# Substitutions in a minibinder against a nuclear transport factor 2 family protein

This site asks a binder to cover greasy side chains while also satisfying the charged groups and exposed backbone beside them. Burying nonpolar surface is generally favorable, but each polar group that loses water needs a new partner. The target is a nuclear transport factor 2 family protein from Bacteroidota.

Target sequence: MKKLLKVLVCLISFISSSQEAEHFKTSDFNVAIFPAEYEDLLPPNRFTPSHEQVITAEKVLKTKLEKLNYLLTNQSSSPVIHKNLNKYLRQYFGYINEKGQHILLINCFWKNADQSDKKYWLNGRISVLDGGSFYWNVKYNLDTGELFDLEVNGYA

The 67-residue minibinder meets it with strands, loops and a helix.

Starting sequence: MEFPEGREVLFDDDKFIIAARETKKGILAVLYQKLDNFEYRVGAKTFPSFEEGLRKLLKLAAEIARQ

Predicted structure:
């Protein structure tokens, strides 16, 4: 009783509304689009990515990720990410950088695990400290067309 | 994994993480839940300052963790 009340008070302190992602799925990709109002430890000055912006970024992933991934960092005992794009769910977050450029942060994680449950990945950013290339993120600059800042998780 | 902006971890036990960052509006604190295979962001709140609510919340979290 006492412990449950304390847990409930703690959780209520963080409750926020109107932050659920839009599920946007096509034959080519399966993504969550987080609104500008979604609060997390992300860069400030947020915007909600449009469907057209996501479609553009997904085409760039298909064509340019391999070159960016030339070192195959942390992919010796886990999937090569550019060869397995269809195996990942993606969470999109939009922000405007200090130069006024529109950036998409694309957080990618492997399907067929508990994180693929819509109650999780449509409601909050999925993160793992380790897990290798089952978890990676990359940025896309909508103003320059540049895919950059590829980060593939390491192993514990 | 490295994010574009640093974060300060204020609470970290086997079930939850509370992390924070100073912003123009105050201190943005974010609660993450640890599940078996991943963490996910549960919610967030901006506190005017550490003394205006966040300190109490961290004390409550520490009390829960000890039980």
């Amino acid at each position: 009783m006492k412990k449950l009340l304390k847990v409930l008070v703690c959780l209520i302190s963080f409750i926020s509304s109107s932050q659920e992602a839009e599920h946007f799925k096509t034959s080519d990709f399966n993504v969550a689009i987080f609104p500008a109002e979604y609060e997390d430890l992300l860069p400030p000055n947020r915007f909600t990515p449009s469907h057209e912006q996501v479609i553009t970024a997904e085409k760039v992933l298909k064509t340019k990720l391999e070159k960016l991934n030339y070192l195959l960092t942390n992919q010796s005992s886990s999937p090569v990410i550019h060869k397995n794009l269809n195996k990942y769910l993606r969470q999109y977050f939009g922000y405007i950088n200090e130069k006024g450029q529109h950036i998409l942060l694309i957080n990618c994680f492997w399907k067929n695990a508990d994180q693929s449950d819509k109650k999780y990945w449509l409601n909050g950013r999925i993160s793992v400290l380790d897990g290798g290339s089952f978890y990676w993120n990359v940025k896309y600059n909508l103003d320059t067309g540049e895919l950059f800042d590829l980060e593939v998780n390491g192993y514990a | 994994m490295e994010f574009p902006e640093g974060r300060e971890v204020l609470f970290d036990d086997d079930k939850f993480i509370i992390a924070a960052r100073e912003t123009k509006k105050g201190i943005l604190a974010v609660l993450y839940q640890k599940l078996d295979n991943f963490e996910y962001r549960v919610g967030a709140k901006t506190f005017p300052s550490f003394e205006e609510g966040l300190r109490k919340l961290l004390k409550l979290a520490a009390e829960i963790a000890r039980q």

All structures and binding outcomes here come from computation, not measurement. Each mutant is compared with its parent, the best design so far, and substitutions are always in the binder.

## Isoleucine in place of Ala44

With isoleucine at position 44, predicted binding is greatly reduced. Ala44, on the fourth strand, rests against target Glu39 and shares a backbone hydrogen bond with target Phe14. The mutant has no reliable placement, suggesting that a larger side chain obstructs this close approach.

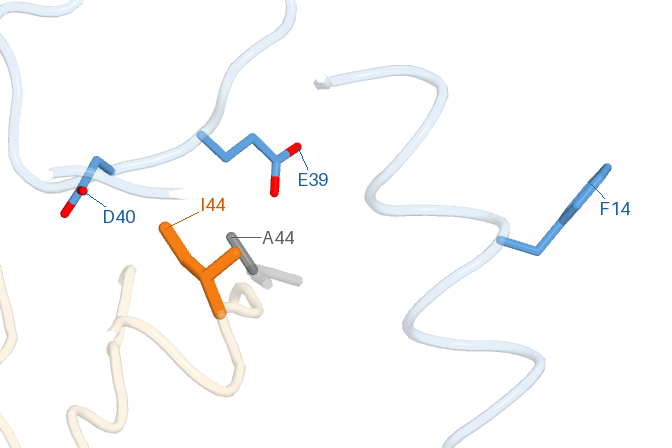
Isoleucine (orange) in place of Ala44 (gray), with target Phe14, Glu39 and Asp40 (blue). Only one of the repeated predictions is pictured each time, with dashes for its possible hydrogen bonds; the discussion ignores those that don't recur across predictions.

## Valine in place of Ala44

Valine at the same position sends computed binding down. The pose is too uncertain to show whether alanine's contacts survive. Valine usually suits strands, but like isoleucine it branches next to the backbone, where space may be short.

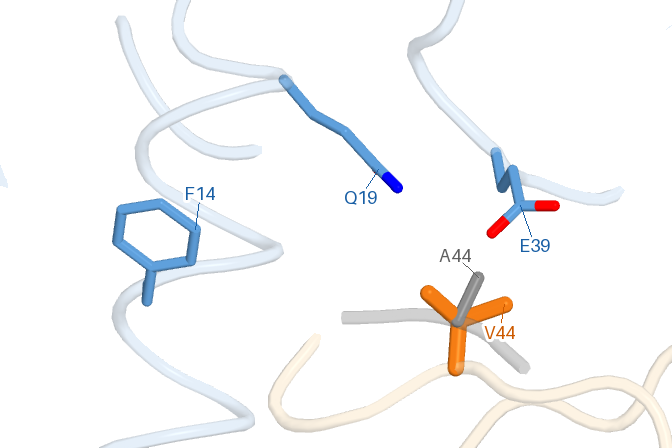
Valine in place of Ala44, with target Phe14, Gln19 and Glu39.

## Leucine in place of Ala29

The Leu29 mutant comes out behind in the prediction. Ala29, on the third strand, touches target Phe14. Leucine could offer that ring more nonpolar surface, but no dependable complex emerges, perhaps because only a small group fits.

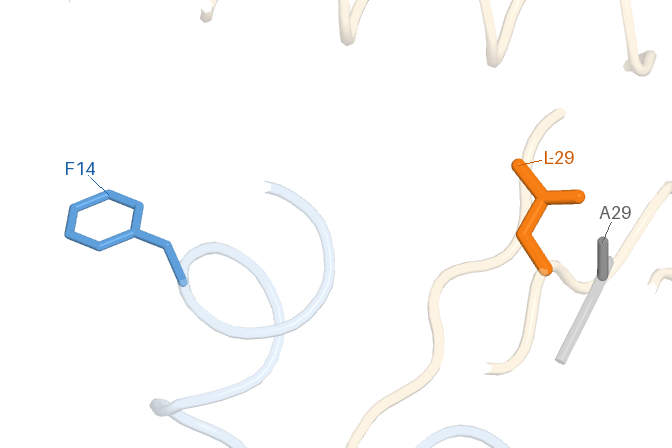
Leucine in place of Ala29, with target Phe14.

## Tyrosine in place of Glu39

Tyrosine at position 39 leaves predicted binding essentially unchanged. This fourth-strand residue keeps its backbone hydrogen bond with target Ser127, while its packing moves from that serine to target Leu129. Several contacts shift elsewhere. The backbone pairing may matter more than the side chain, and glutamate stays.

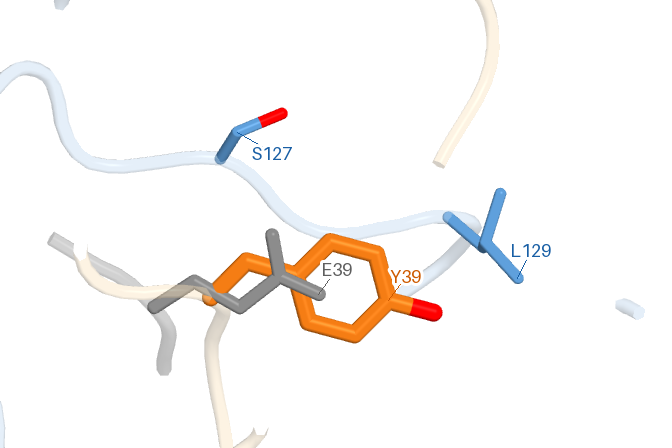
Tyrosine in place of binder Glu39, with target Ser127 and Leu129.

## Proline in place of Phe38

Proline at position 38 has a strongly negative predicted effect. Phe38, on the fourth strand, nestles among target Asp114, Gln115, Tyr120 and Ile126. The mutant cannot be placed with confidence. Proline removes the aromatic ring and constrains the backbone, and either could be responsible.

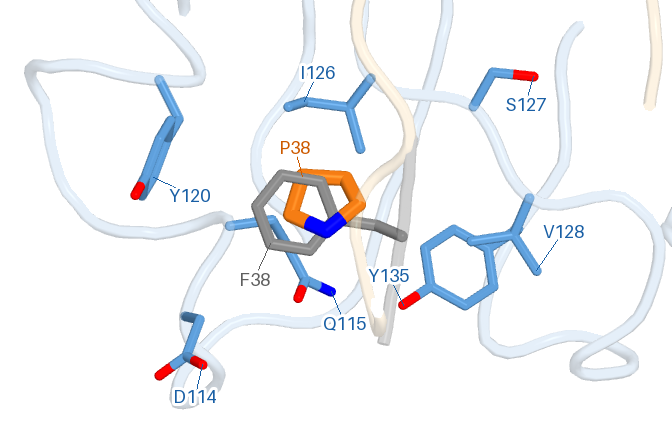
Proline in place of Phe38, overlaid on the parent's pose, with target Asp114, Gln115, Tyr120 and Ile126.

## Valine in place of Ala20, aspartate in place of Arg21

With Val20 and Asp21 together, computed binding falls sharply. On the parent's second strand, Ala20 grazes target Leu41, while Arg21 lies against that leucine and hydrogen-bonds to the backbone of target Leu42. Aspartate lacks arginine's reach and donor groups, but the mutant's pose is unresolved and neither substitution can be blamed alone.

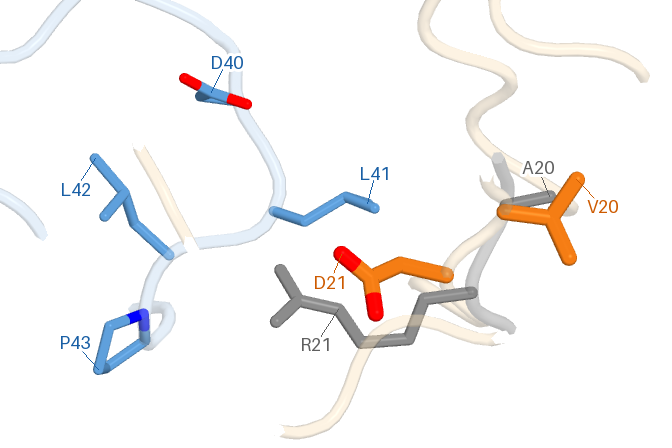
Valine and aspartate in place of Ala20 and Arg21, overlaid on the parent's pose, with target Leu41 and Leu42.

## Leucine in place of Arg21

Predicted binding is reduced with leucine at position 21. No trustworthy pose results. Leucine is nonpolar like arginine's stem but cannot replace its hydrogen bond to target Leu42, so the polar tip probably contributes.

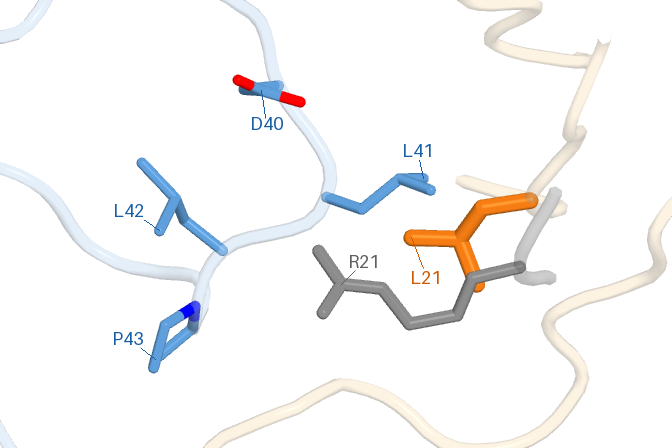
Leucine in place of Arg21, with target Leu41, Leu42 and Pro43.

## Glutamine in place of Val30, leucine in place of Tyr32

Combining Gln30 and Leu32 lowers computed binding. On the third strand, Val30 covers target Asp40 and Leu41, and Tyr32 hydrogen-bonds to target Asp40 and Arg125. The pair makes a nonpolar position polar and removes a hydroxyl. Either might hurt, and the new contacts are uncertain.

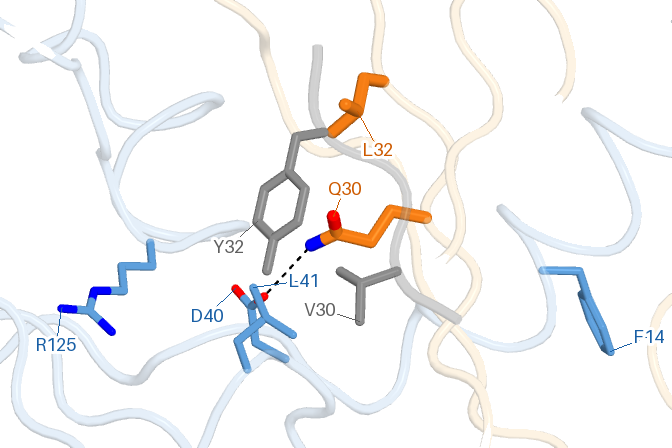
Glutamine and leucine in place of Val30 and Tyr32, with target Asp40, Leu41 and Arg125.

## Phenylalanine in place of Leu28

The Phe28 mutant comes out far behind in the prediction. Leu28, on the third strand, leans on target Glu39. The mutant finds no convincing pose, possibly because a rigid ring cannot adopt leucine's shape.

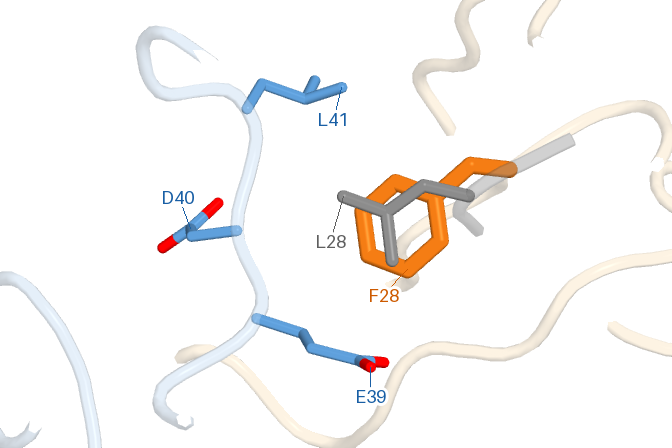
Phenylalanine in place of Leu28, with target Glu39, Asp40 and Leu41.

## Alanine in place of Pro4

With alanine at position 4, predicted binding is greatly improved. Pro4, in the N-terminal loop, touches target Pro43, whereas alanine has no consistent partner in this mutant. Binder Phe3 now reaches target Leu42 and Pro43, and binder Lys45 meets target Phe14 as binder Leu31 leaves it. Removing proline's constraint may let the loop settle more favorably. This mutant becomes the parent.

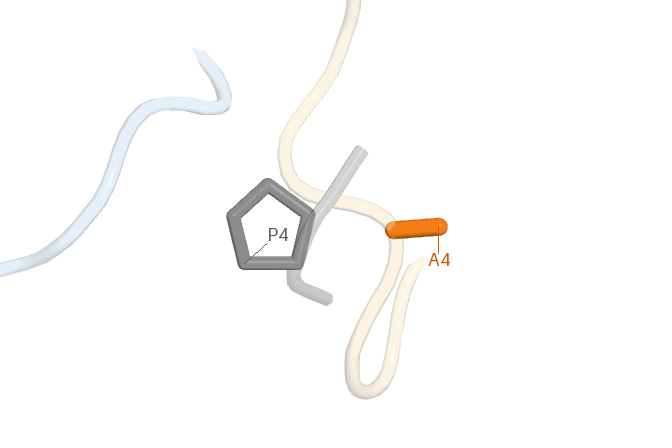
Alanine in place of Pro4, with the old binder overlaid on the new pose and no target residue near enough to draw.

## Lysine in place of Leu28

Lysine at position 28 drives computed binding steeply down. Leucine packs against target Glu39, and although lysine could in principle form a salt bridge there, no clear pose appears. Alongside the phenylalanine result, this suggests that a compact aliphatic shape matters more than complementary charge.

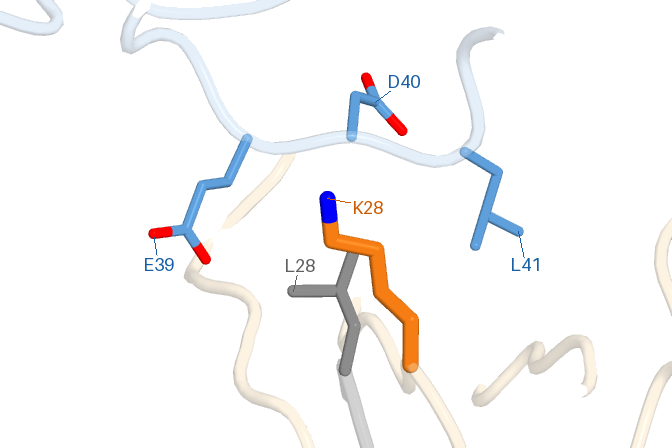
Lysine in place of Leu28, with target Glu39, Asp40 and Leu41.

## Isoleucine in place of Phe38

The predicted effect of isoleucine at position 38 is strongly negative. As with proline, the binder's placement becomes doubtful. Hydrophobicity alone seems insufficient to replace a broad, flat ring against target Tyr120 and Ile126.

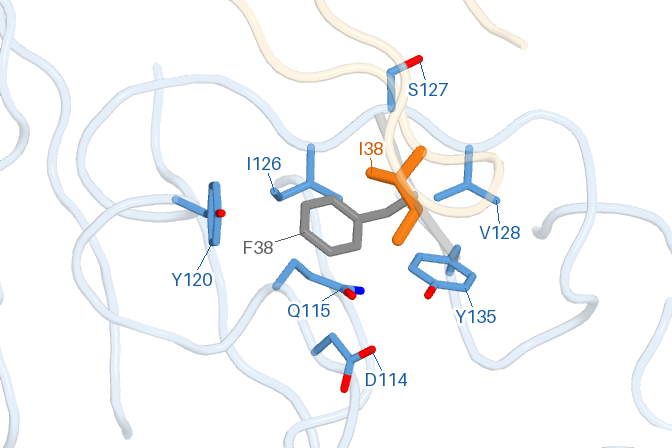
Isoleucine in place of Phe38, with target Asp114, Gln115, Tyr120 and Ile126.

## Threonine in place of Tyr40, glutamate in place of Lys56

The mutant with Thr40 and Glu56 comes out ahead in the prediction. On the fourth strand, tyrosine's packing against target Tyr120 gives way to threonine's hydrogen bonds with the backbone of target Gly124 and Arg125. Neighboring binder Arg41 trades its bond to the backbone of target Arg125 for one to that of Asn123.

On the helix, Lys56 has no lasting contact, and glutamate only brushes target Phe14. The new hydrogen bonds offer a plausible explanation, but neither substitution is tested alone. Both carry forward.

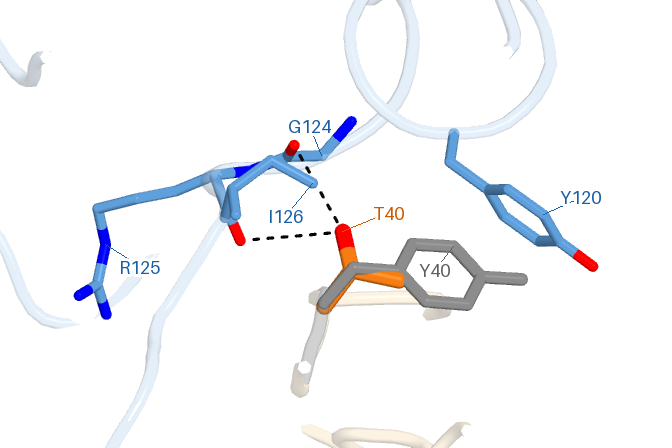
Threonine in place of Tyr40, with target Tyr120, Gly124 and Arg125.

## Asparagine in place of Arg41

Computed binding goes up with asparagine at position 41. Arginine, on the fourth strand, lies against target Tyr38 and Asp40. Asparagine keeps that packing and hydrogen-bonds to both. It also retains a bond to the backbone of target Glu39, while giving up those to target Gln19 and Asn123. The short amide appears better matched to this loop, and it joins the parent.

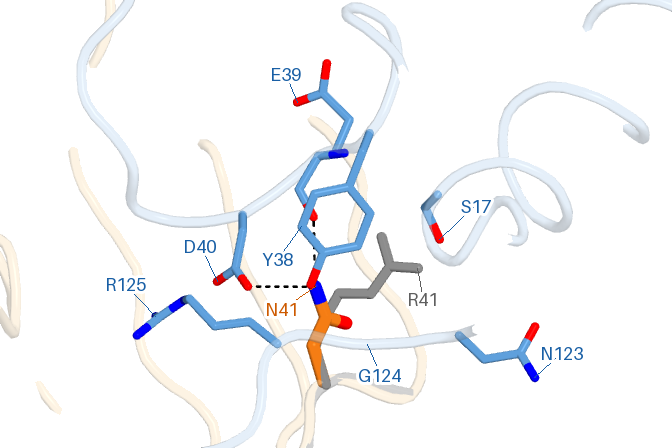
Asparagine in place of Arg41, with target Tyr38, Glu39, Asp40 and Asn123.

## Leucine in place of Tyr32

Leucine at position 32, now on its own, greatly reduces predicted binding. Tyrosine's hydrogen bonds to target Asp40 and Arg125 disappear, and leucine makes no stable contact. Binder Asn41 also loses its packing against target Tyr38. Tyrosine's reach and hydroxyl likely support this polar network, consistent with the earlier double mutant.

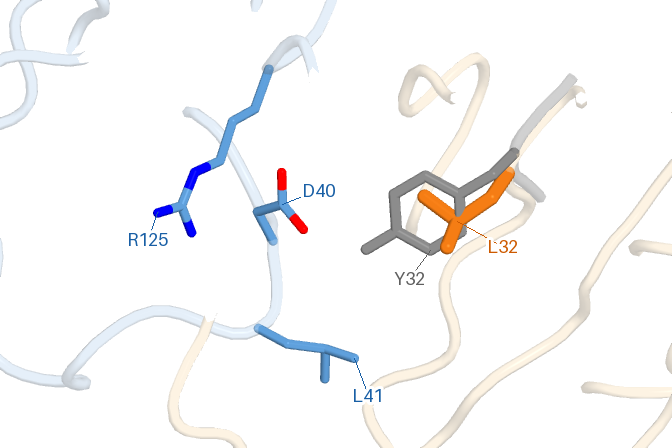
Leucine in place of Tyr32, with target Asp40, Leu41 and Arg125.

## Glycine in place of Phe38

The Gly38 mutant falls far behind in the prediction. The ring's contacts vanish, and glycine merely skims target Ser127 and Val128. The binder shifts, its Val30 leaving target Asp40 and its Glu2 gaining a salt bridge with target Lys139. Together with proline and isoleucine, this points to the ring as an anchor.

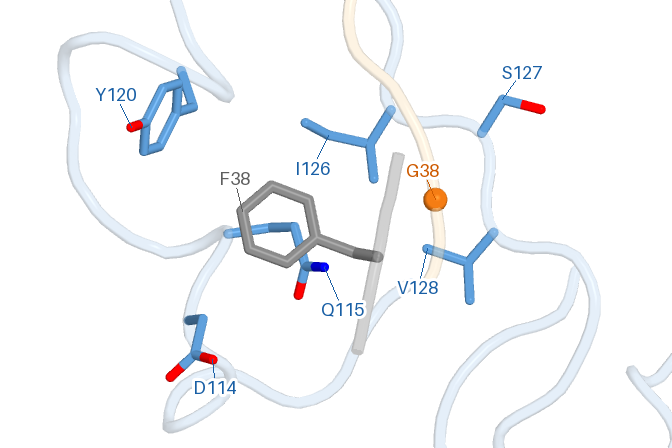
Glycine in place of Phe38, with target Tyr120, Ile126, Ser127 and Val128.

## Histidine in place of Ala44

Histidine at position 44 cuts computed binding sharply. It still touches target Glu39, but the backbone hydrogen bond that alanine makes to target Ser17 in this parent is gone. Binder Leu28 also loses contact with target Glu39. Crowding would explain this result, as it would those for valine and isoleucine.

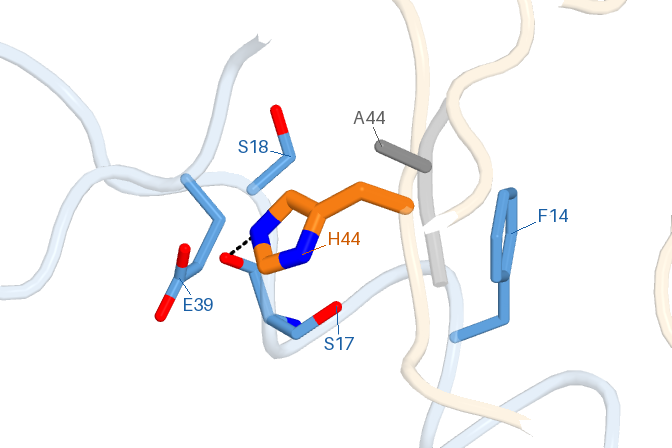
Histidine in place of Ala44, with target Phe14, Ser17 and Glu39.

## Serine in place of Arg7

Serine at position 7 has a positive predicted effect. Arg7, in the N-terminal loop, rests on target Leu41, which serine hardly reaches. Binder Met1 gains packing against target Arg125 and Ser127, and the backbone of binder Glu2 bonds to that arginine, while binder Phe3 leaves target Leu42, Pro43 and Leu105. The benefit may come indirectly from this rearrangement. Serine is kept.

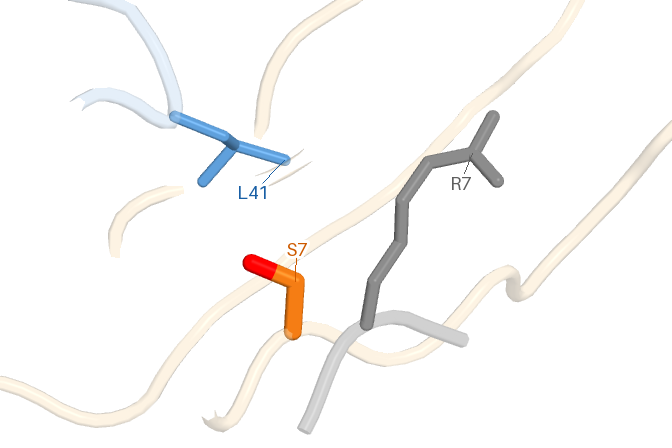
Serine in place of Arg7, with target Leu41.

## Valine in place of Glu56

With valine at position 56, predicted binding stays about level. Neither glutamate nor valine holds a persistent target contact from this helix position, which probably explains the tolerance. The parent keeps glutamate.

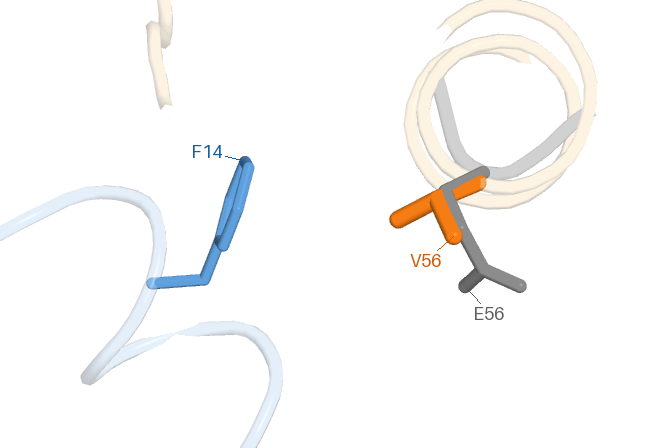
Valine in place of Glu56, with target Phe14.

## The resulting design and what this target wants

The best design overall carries Ala4, Ser7, Thr40, Asn41 and Glu56. Its predicted binding is greatly improved over the start, and its interface is modelled with confidence.

Final sequence: MEFAEGSEVLFDDDKFIIAARETKKGILAVLYQKLDNFETNVGAKTFPSFEEGLRELLKLAAEIARQ

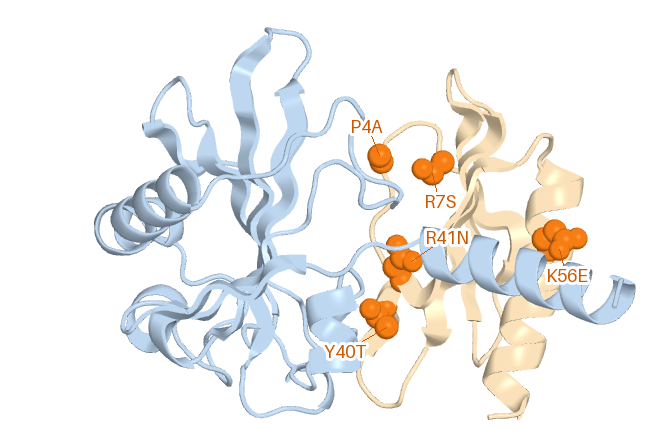
The final complex, with the target pale blue, the binder pale orange and side chains that differ from the start as orange spheres.

The predictions favor an aromatic anchor at binder position 38, where phenylalanine sits against target Tyr120 and Ile126 and proline, isoleucine and glycine all cost heavily. Beside it, binder position 39 pairs with the target's backbone as either glutamate or tyrosine. Binder Thr40 adds hydrogen bonds, though its benefit is seen only together with Glu56.

Around the target loop from Tyr38 to Leu42, they favor hydrogen-bonding side chains at binder Arg21, Tyr32 and Asn41, with aliphatic packing from Leu28 and probably Val30. Leucine at 21 or 32, and phenylalanine or lysine at 28, are best avoided. So is added bulk at binder Ala29 and Ala44.

In the binder's N-terminal loop, the predictions prefer alanine to proline at position 4 and serine to arginine at position 7. In the final model, Ala4 pairs its backbone with target Leu41 and packs against target Leu42 and Pro43, suggesting that small side chains help this loop lie close to the target.